Biochemist: One leucine stands out on this target, a NifU N-terminal domain-containing protein from Katanobacteria: it projects from a helix straight toward our 81-residue minibinder.

The target's sequence is MTDTLYKDEFLFHYKNQHNNKSLKIKSHVGKDVNSSCGDEISIELEVKDGIIKDVGYSSSGCIISTGAISILSDFIIGKNLDFVDKLNEDEYIKLLGIDLTFARRKCALVGFTALKNSLNKNEKK

The starting binder is SRRRRRRWELLADIFEDIVDPRDFMELAELAAELIRDDIEDDDERELYNLIREIIEREDYSEEEKERLKRLFRRIRERLRN

Modelled complex:
């Protein structure tokens, strides 16, 4: 059940920004900032019975971070929280369907880190 | 084909809207990867060569940006017919 996007679907996601919205019901919230370049992503989840019912995010960043969070947000709707919690960086990068240089990999990870932070909401520090 | 036309149309549309030089350079690198194996005519070859020159220099002029946009527009129109 591995879904790899066509390379040109990344451009579509960058253009259309799927799920760039606020949720009324948000059970999980996460954020990440890359202070070096000013990229910032906040993500919200509505979770019921361990299943992600809806996703919303806000994003200010580069082309890579913007397209990546749109893809990720679409992918995780309907997924079990345990599945998403076990999703690692390499699996996520493969999902994007584009070749990333090492430097651009950091941009793609801002939204992924925001998502992971949303899953750790009971931790203090 | 339909996927080929959509790819070239998306690239053309995105390049029209790019203002930030960093975003332009990122898009140029992505575009080169997406079209490298999808070149079918002289305009597409010329566009790819221009993108490669920009990537190698890590810089571009406004004249090069406008030429790139004109080539994309020409390719998009040809693929619609």
């Amino acid at each position: 059940m591995t879904d790899t996007l066509y390379k040109d679907e990344f451009l579509f996601h960058y253009k259309n920004q799927h799920n760039n919205k606020s949720l009324k019901i948000k059970s999980h919230v996460g954020k990440d900032v890359n202070s070096s370049c000013g990229d910032e992503i906040s993500i919200e989840l509505e979770v019921k019975d361990g299943i992600i019912k809806d996703v919303g995010y806000s994003s200010s960043g580069c082309i890579i971070s913007t397209g990546a969070i749109s893809i990720l947000s679409d992918f995780i709707i309907g997924k079990n929280l345990d599945f998403v919690d076990k999703l690692n960086e390499d699996e996520y990068i493969k999902l994007l369907g584009i070749d990333l240089t090492f430097a651009r990999r950091k941009c793609a990870l801002v939204g992924f880190t925001a998502l992971k932070n949303s899953l750790n909401k009971n931790e203090k520090k | 084909s339909r996927r080929r036309r959509r790819r070239w149309e998306l690239l053309a549309d995105i390049f029209e809207d790019i203002v930030d030089p960093r975003d332009f350079m990122e898009l140029a690198e992505l575009a080169a990867e997406l079209i490298r194996d999808d070149i079918e005519d002289d305009d597409e070859r010329e566009l790819y060569n221009l993108i490669r020159e920009i990537i190698e220099r890590e810089d571009y002029s406004e004249e090069e940006k406008e030429r790139l946009k004109r080539l994309f527009r020409r390719i998009r129109e040809r693929l619609r017919n």

What does the site look like?

Structural biologist: All structures and binding effects here are computed predictions, not measurements. That leucine, target L11, meets the binder's first two helices. Around it the target offers F12 and Y14, along with charged K7, D8 and K15. Further along lie its C62, I63, I64, D99 and R104.

Biochemist: Our first parent is the starting design. Does the binder mutation R22->Y hurt binding?

Structural biologist: No, predicted binding is essentially unchanged. The arginine, in helix 2, has no stable partner. Tyrosine rests against target C62, and binder E26 gains a hydrogen bond to the backbone of target I63, but without clear benefit. The parent stays.

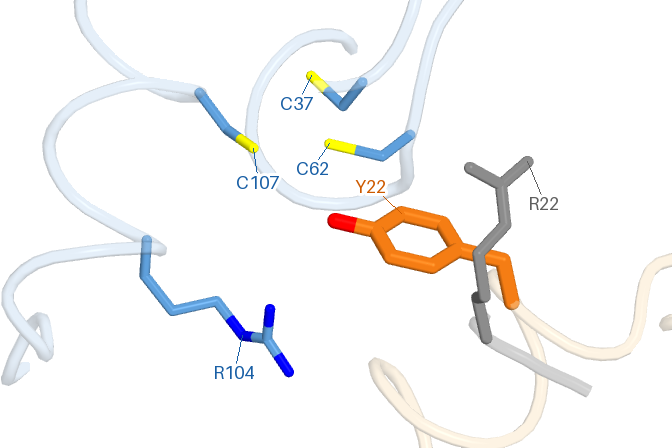
R22->Y near target C37, C62, R104 and C107, with the old side chain gray, the new one orange and target residues blue. Throughout, dashed lines are the polar contacts of just the one model drawn; the text counts only contacts that most of the models share.

Biochemist: What is the expected outcome of L10->M, in helix 1?

Structural biologist: Probably unchanged binding. Methionine covers target L11 and F12 just as leucine does, so one flexible hydrophobic side chain seems to substitute for another. Binder E33 also picks up contact with target K7. We keep the parent.

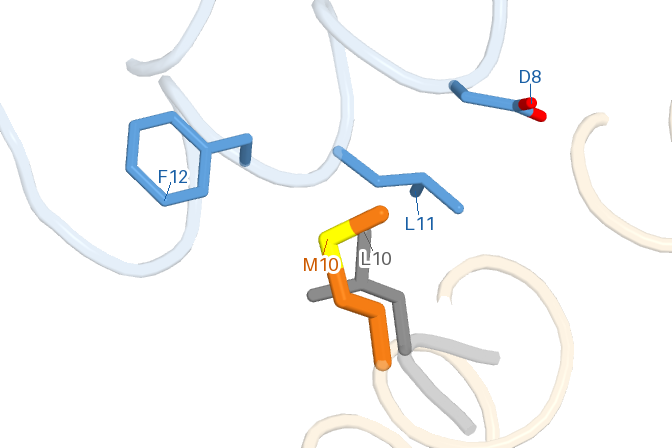
L10->M beside target D8, L11 and F12.

Biochemist: Would L10->N/I18->K be considered an affinity-maturing change?

Structural biologist: No, predicted affinity stays flat, and neither mutation is kept. Asparagine leaves target L11 and F12 for K15. In the binder's loop, lysine gives up the isoleucine's contact with target I63, while binder L27 now meets I63. That may compensate, or the lost hydrophobic contacts may contribute little.

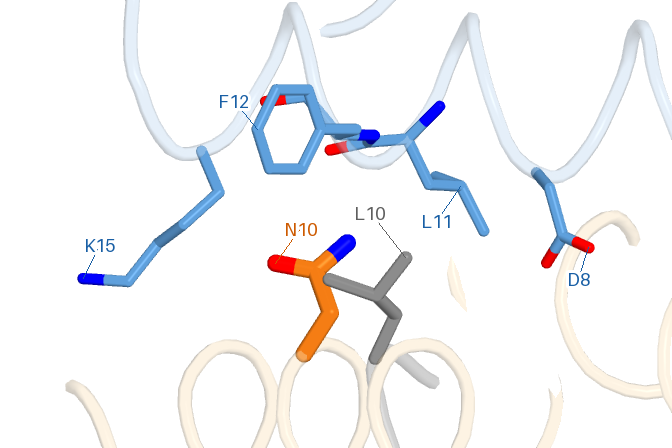
L10->N with target D8, L11, F12 and K15.

Biochemist: Help me understand how D13->E affects recognition of the target.

Structural biologist: Recognition looks essentially the same in the prediction. Either acid only grazes target K15 from helix 1, so the extra methylene buys no salt bridge. The bond from binder E26 to target I63 appears again, but the parent stands.

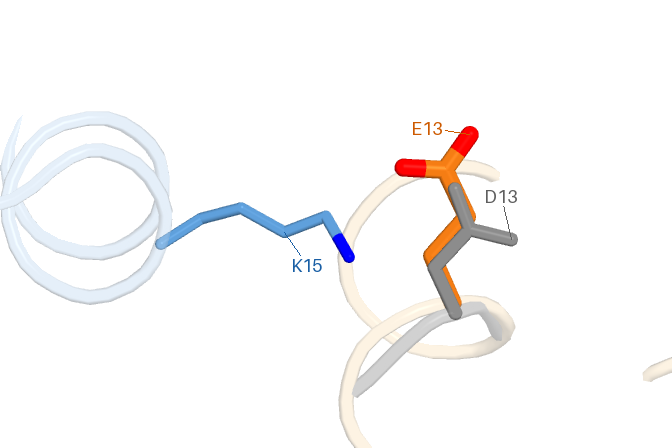
D13->E near target K15.

Biochemist: Is the L30->D candidate a stronger binder than the parent, or a weaker one?

Structural biologist: A weaker one, by prediction, and we discard it. The leucine in helix 2 lies against target L11. With aspartate there is no reliable bound arrangement to inspect, but pressing a charge against a hydrocarbon side chain would plausibly cost hydration and offer nothing in return.

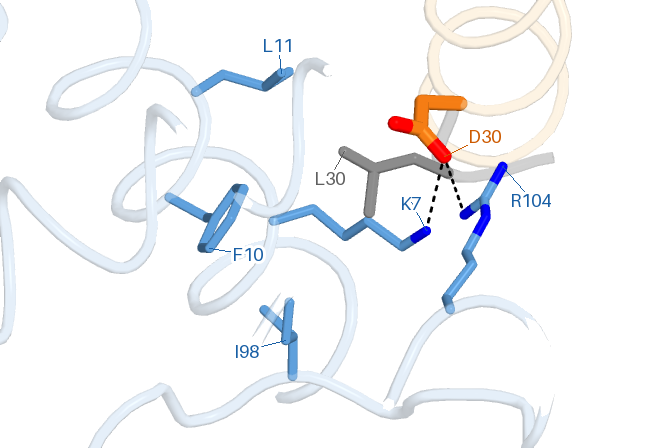
L30->D amid target K7, F10, L11, I98 and R104.

Biochemist: Tell me whether E33->Q affects binding.

Structural biologist: It seems to: predicted binding improves. The glutamate in helix 2 sits close to target D99, negative against negative. Glutamine is similar in size but neutral, and can donate a hydrogen bond. It settles against target I98 and D99 and bonds to the D99 backbone, so it likely trades repulsion for attraction. Binder E26 also bonds to the backbone of target I63 and I64, and binder L27 meets I63. This candidate becomes the parent.

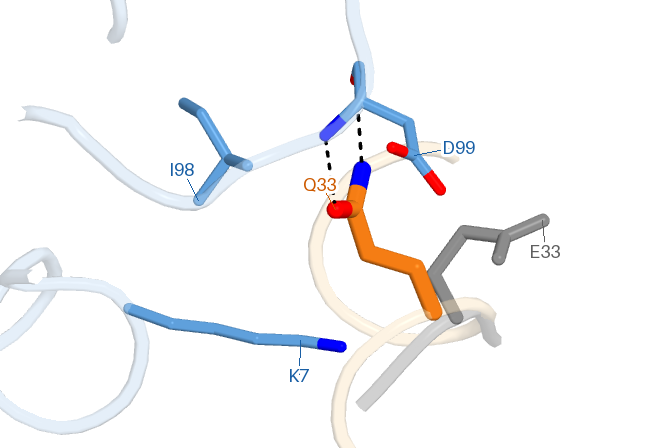
E33->Q beside target K7, I98 and D99.

Biochemist: Does L34->P hurt binding?

Structural biologist: Yes, predicted binding drops sharply, so the leucine stays. It normally rests on target K7 and L11, and the proline candidate finds no convincing placement. Proline lacks both leucine's reach and the backbone NH that a helix needs, so it may disturb helix 2 as well as remove the contact.

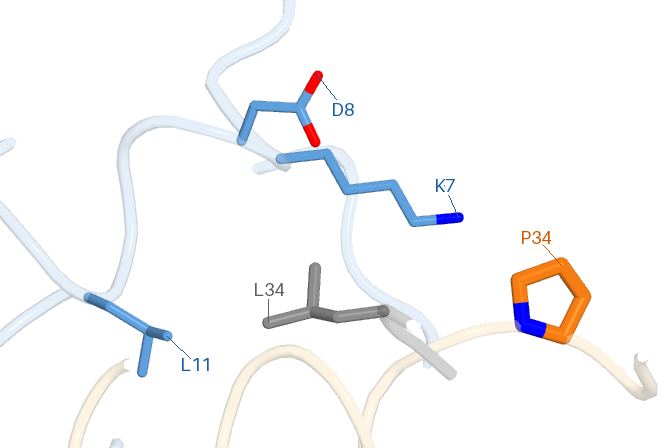
L34->P laid onto the parent's pose, with target K7, D8 and L11.

Biochemist: What outcome should we expect from R22->Y/E26->Y?

Structural biologist: Probably diminished binding, so neither is kept. Position 22 loses the contact it has with target C37 in this parent. Tyrosine at 26 still touches target C62, I64 and R104, but the glutamate's hydrogen bonds to the I63 and I64 backbone vanish. I suspect that loss, since R22->Y alone is neutral in the starting design, though E26->Y is not isolated.

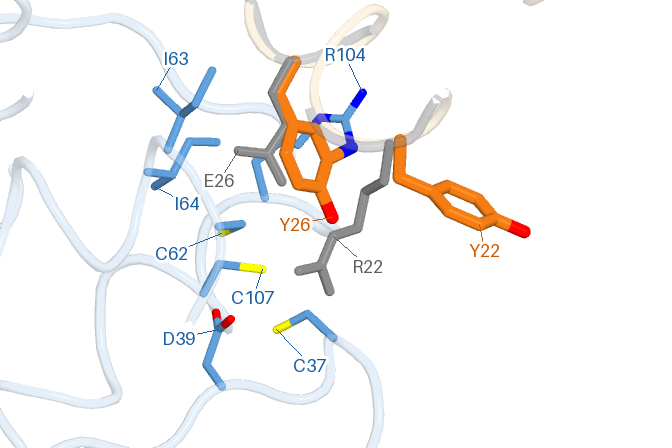
R22->Y/E26->Y with target C37, C62, I63, I64 and R104.

Biochemist: Would E29->A count as affinity maturation?

Structural biologist: No, it erodes predicted affinity. The glutamate in helix 2 forms a salt bridge with target R104, while short, uncharged alanine finds no lasting partner. Binder E26 also loses its bond to target I64, which suggests that the bridge helps position this stretch of helix. We retain E29.

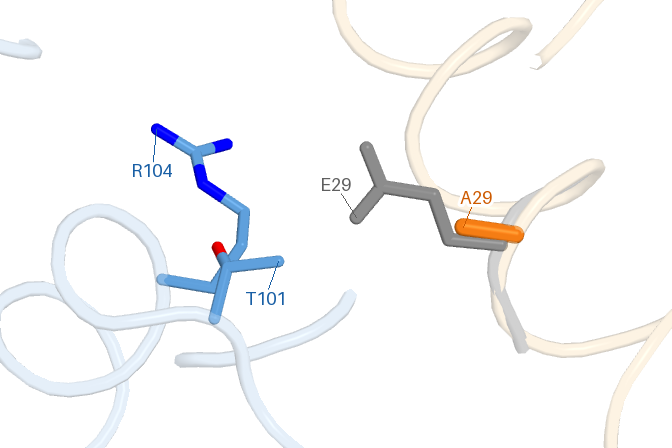
E29->A near target T101 and R104.

Biochemist: How does R6->M affect recognition?

Structural biologist: It is predicted to stay about the same. The arginine in helix 1 pairs with target E9 and leans on F12, and methionine does neither. Binder D23 gains a hydrogen bond to the backbone of target I63. That might offset the loss, or a salt bridge near the binder's end may be worth little. The parent is unchanged.

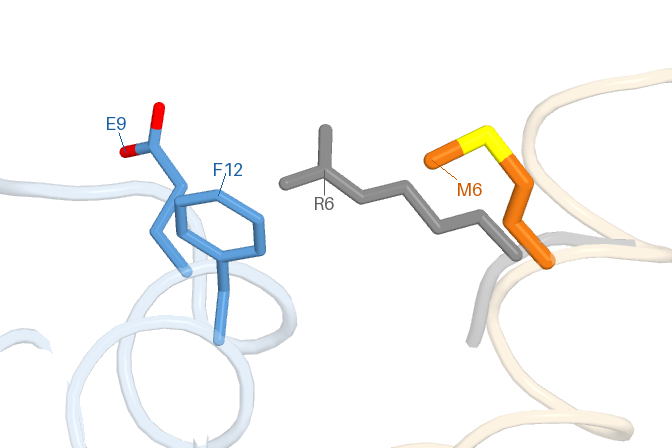
R6->M near target E9 and F12.

Biochemist: Which better describes L30->H, stronger than the parent or weaker?

Structural biologist: Much weaker, in the prediction, and it is dropped. In this parent the leucine nestles among target F10, L11 and I98. Histidine yields no trustworthy pose. Taken with the aspartate result, I infer that this hydrophobic patch accommodates polar groups poorly, and a rigid ring may also be the wrong shape.

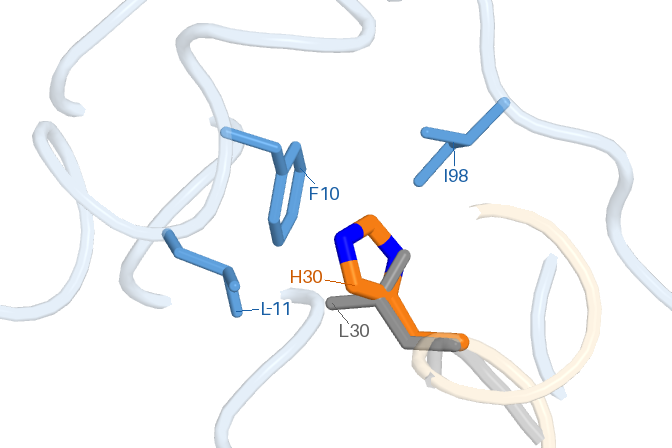
L30->H laid onto the parent's pose, with target F10, L11 and I98.

Biochemist: Does R22->Q make a difference to binding?

Structural biologist: It doesn't appear to, by prediction. Glutamine gives up the arginine's contact with target C37 and merely brushes R104. Neither that contact nor the positive charge seems important, and we stay with the parent.

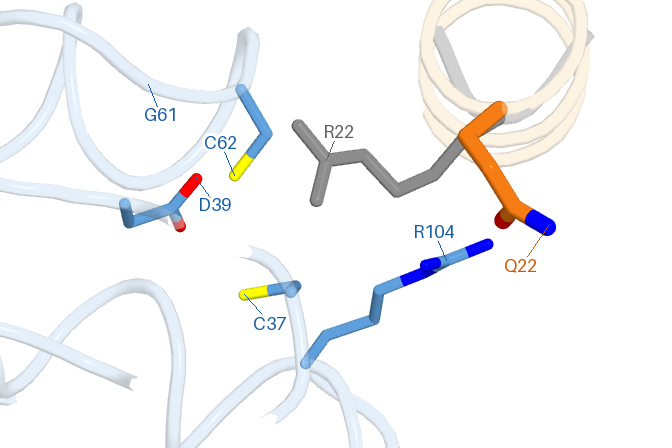
R22->Q near target C37, C62 and R104.

Biochemist: And does R22->L hurt?

Structural biologist: No, computed binding hardly moves. Leucine finds no consistent partner in place of target C37. Elsewhere, binder E26 gains contact with target I63, and binder R3 loses its salt bridge to target D8. Aromatic, polar and aliphatic replacements all fare alike, as expected of a peripheral position. R22 remains.

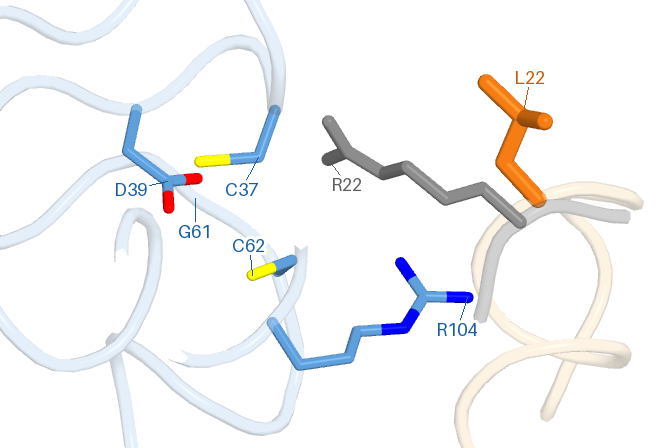
R22->L near target C37, C62 and R104.

Biochemist: What is the expected outcome of L10->V/D17->R?

Structural biologist: Probably improved binding, and both mutations enter the parent. The smaller valine keeps target L11 and F12 and adds K15. Position 17, also in helix 1, has no stable contact in the outgoing parent, and arginine puts a positive charge near target K15, which ought to be unfavorable. Binder R3 gains a salt bridge with target E9, while binder I14 leaves target L11. Helix 1 may sit a little differently, but neither mutation can take the credit alone.

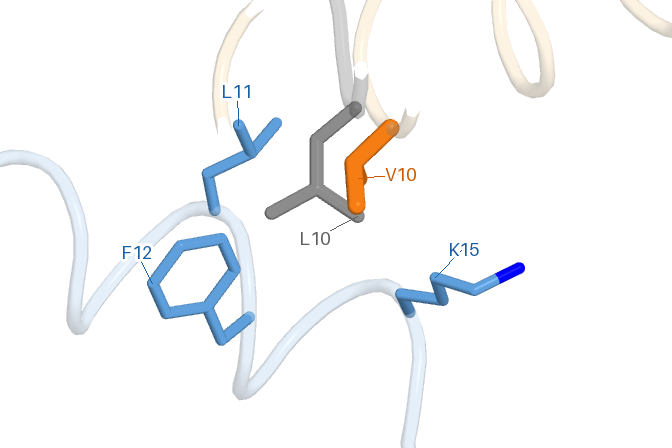
L10->V against target L11, F12 and K15.

Biochemist: Would W8->Y be considered affinity-maturing?

Structural biologist: Yes, it is predicted to mature affinity, and it joins the parent. Neither aromatic side chain makes steady contact with the target from this spot in helix 1, and binder R3 merely trades its salt bridge with target D8 for simple packing. The contacts don't explain the gain. An effect on the binder's own fold is possible, but that is a guess.

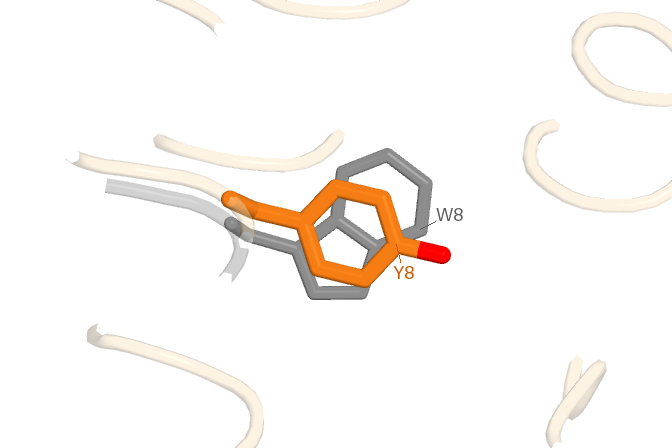
W8->Y, with no target residue close enough to be drawn.

Biochemist: Help me understand what E26->Q/L34->P does to recognition.

Structural biologist: Predicted recognition suffers badly, and the pair is rejected. Glutamine keeps the hydrogen bonds to the backbone of target I63 and I64, but loses the salt bridge that E26 now makes with target R104. Proline abandons target K7, D8 and L11 and only skims T4. Binder R3 also loses target D8 and E9. Proline alone is very damaging in an earlier parent, so it could account for this, leaving the cost of glutamine unknown.

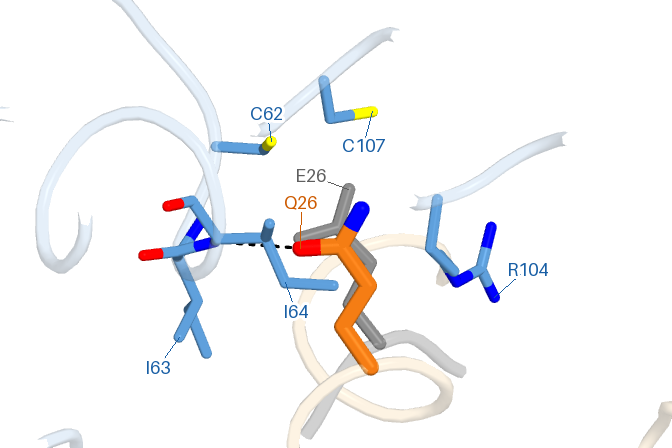
E26->Q with target C62, I63, I64, R104 and C107.

Biochemist: Is R7->M/D23->N stronger than the parent, or weaker?

Structural biologist: Weaker, according to the prediction. The arginine in helix 1 forms a salt bridge with target D8, whereas methionine only grazes D8, L11 and F12. In helix 2, asparagine turns the aspartate's faint contact with target C62 and I63 into packing and a backbone hydrogen bond at I63. Binder R3 bridges to target D8, and binder R22 meets target C62. Losing R7 may outweigh these gains, though the mutations aren't separated. Neither is carried forward.

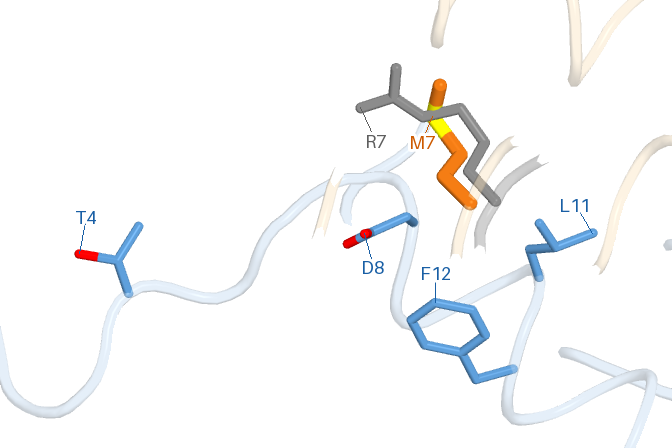
R7->M near target T4, D8, L11 and F12.

Biochemist: Tell me whether L34->P on its own affects binding in the current parent.

Structural biologist: It seems to: predicted binding weakens greatly. The leucine spans target K7, D8 and L11, and proline again leaves no dependable pose. The improvements elsewhere apparently cannot make up for lost packing and a possibly distorted helix. We keep L34.

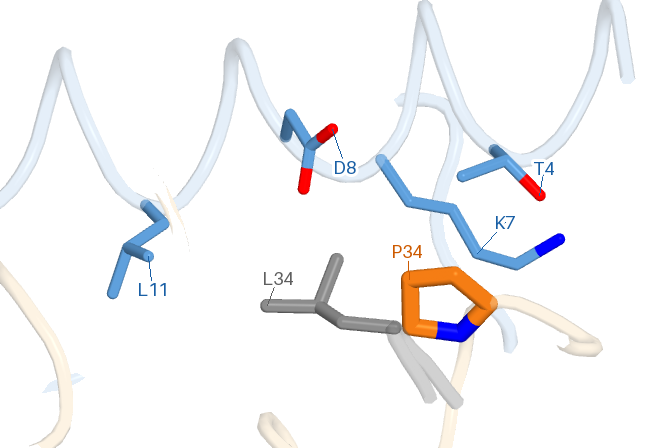
L34->P laid onto the parent's pose, with target T4, K7, D8 and L11.

Biochemist: Which design comes out best overall?

Structural biologist: The one carrying W8->Y/L10->V/D17->R/E33->Q. It is predicted to bind far better than the starting design, and its interface is modelled with confidence.

Its sequence is SRRRRRRYEVLADIFERIVDPRDFMELAELAAQLIRDDIEDDDERELYNLIREIIEREDYSEEEKERLKRLFRRIRERLRN

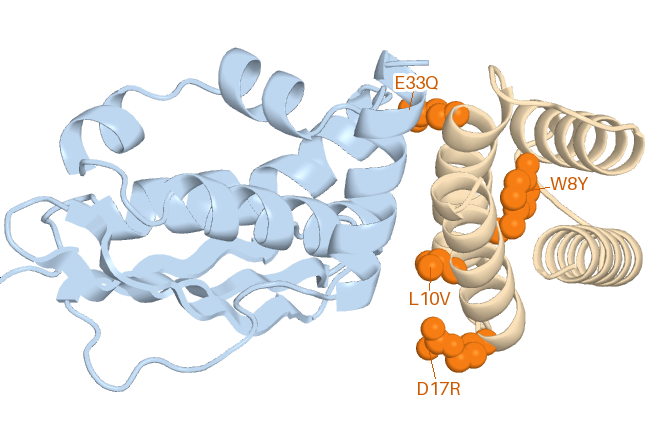
The final complex, with the target pale blue, the binder pale orange and the side chains that differ from the start as orange spheres.

Biochemist: So what does this target want from a binder?

Structural biologist: The predictions favor leucines at binder positions 30 and 34 on an intact helix 2, covering the target's F10, L11 and I98 patch and neighboring K7 and D8. Binder V10, L11 and I14 extend that hydrophobic face across target L11, F12 and Y14, although position 10 tolerates some variety.

Around this core, they favor neutral glutamine at binder 33 beside target D99, and glutamate at 29 to pair with target R104. Glutamate at 26 also looks worth keeping, since it reaches both R104 and the backbone of target I63 and I64. So does arginine at 7, facing target D8, though the evidence for these two comes from paired mutations. Tyrosine at 8 is preferred for unclear reasons, and valine at 10 with arginine at 17 is supported only as a pair. Binder positions 6, 13 and 22 look forgiving.

The predictions argue against charged or polar side chains at binder 30, proline at 34, removing the acid at 29, and placing an acid at 33 against target D99.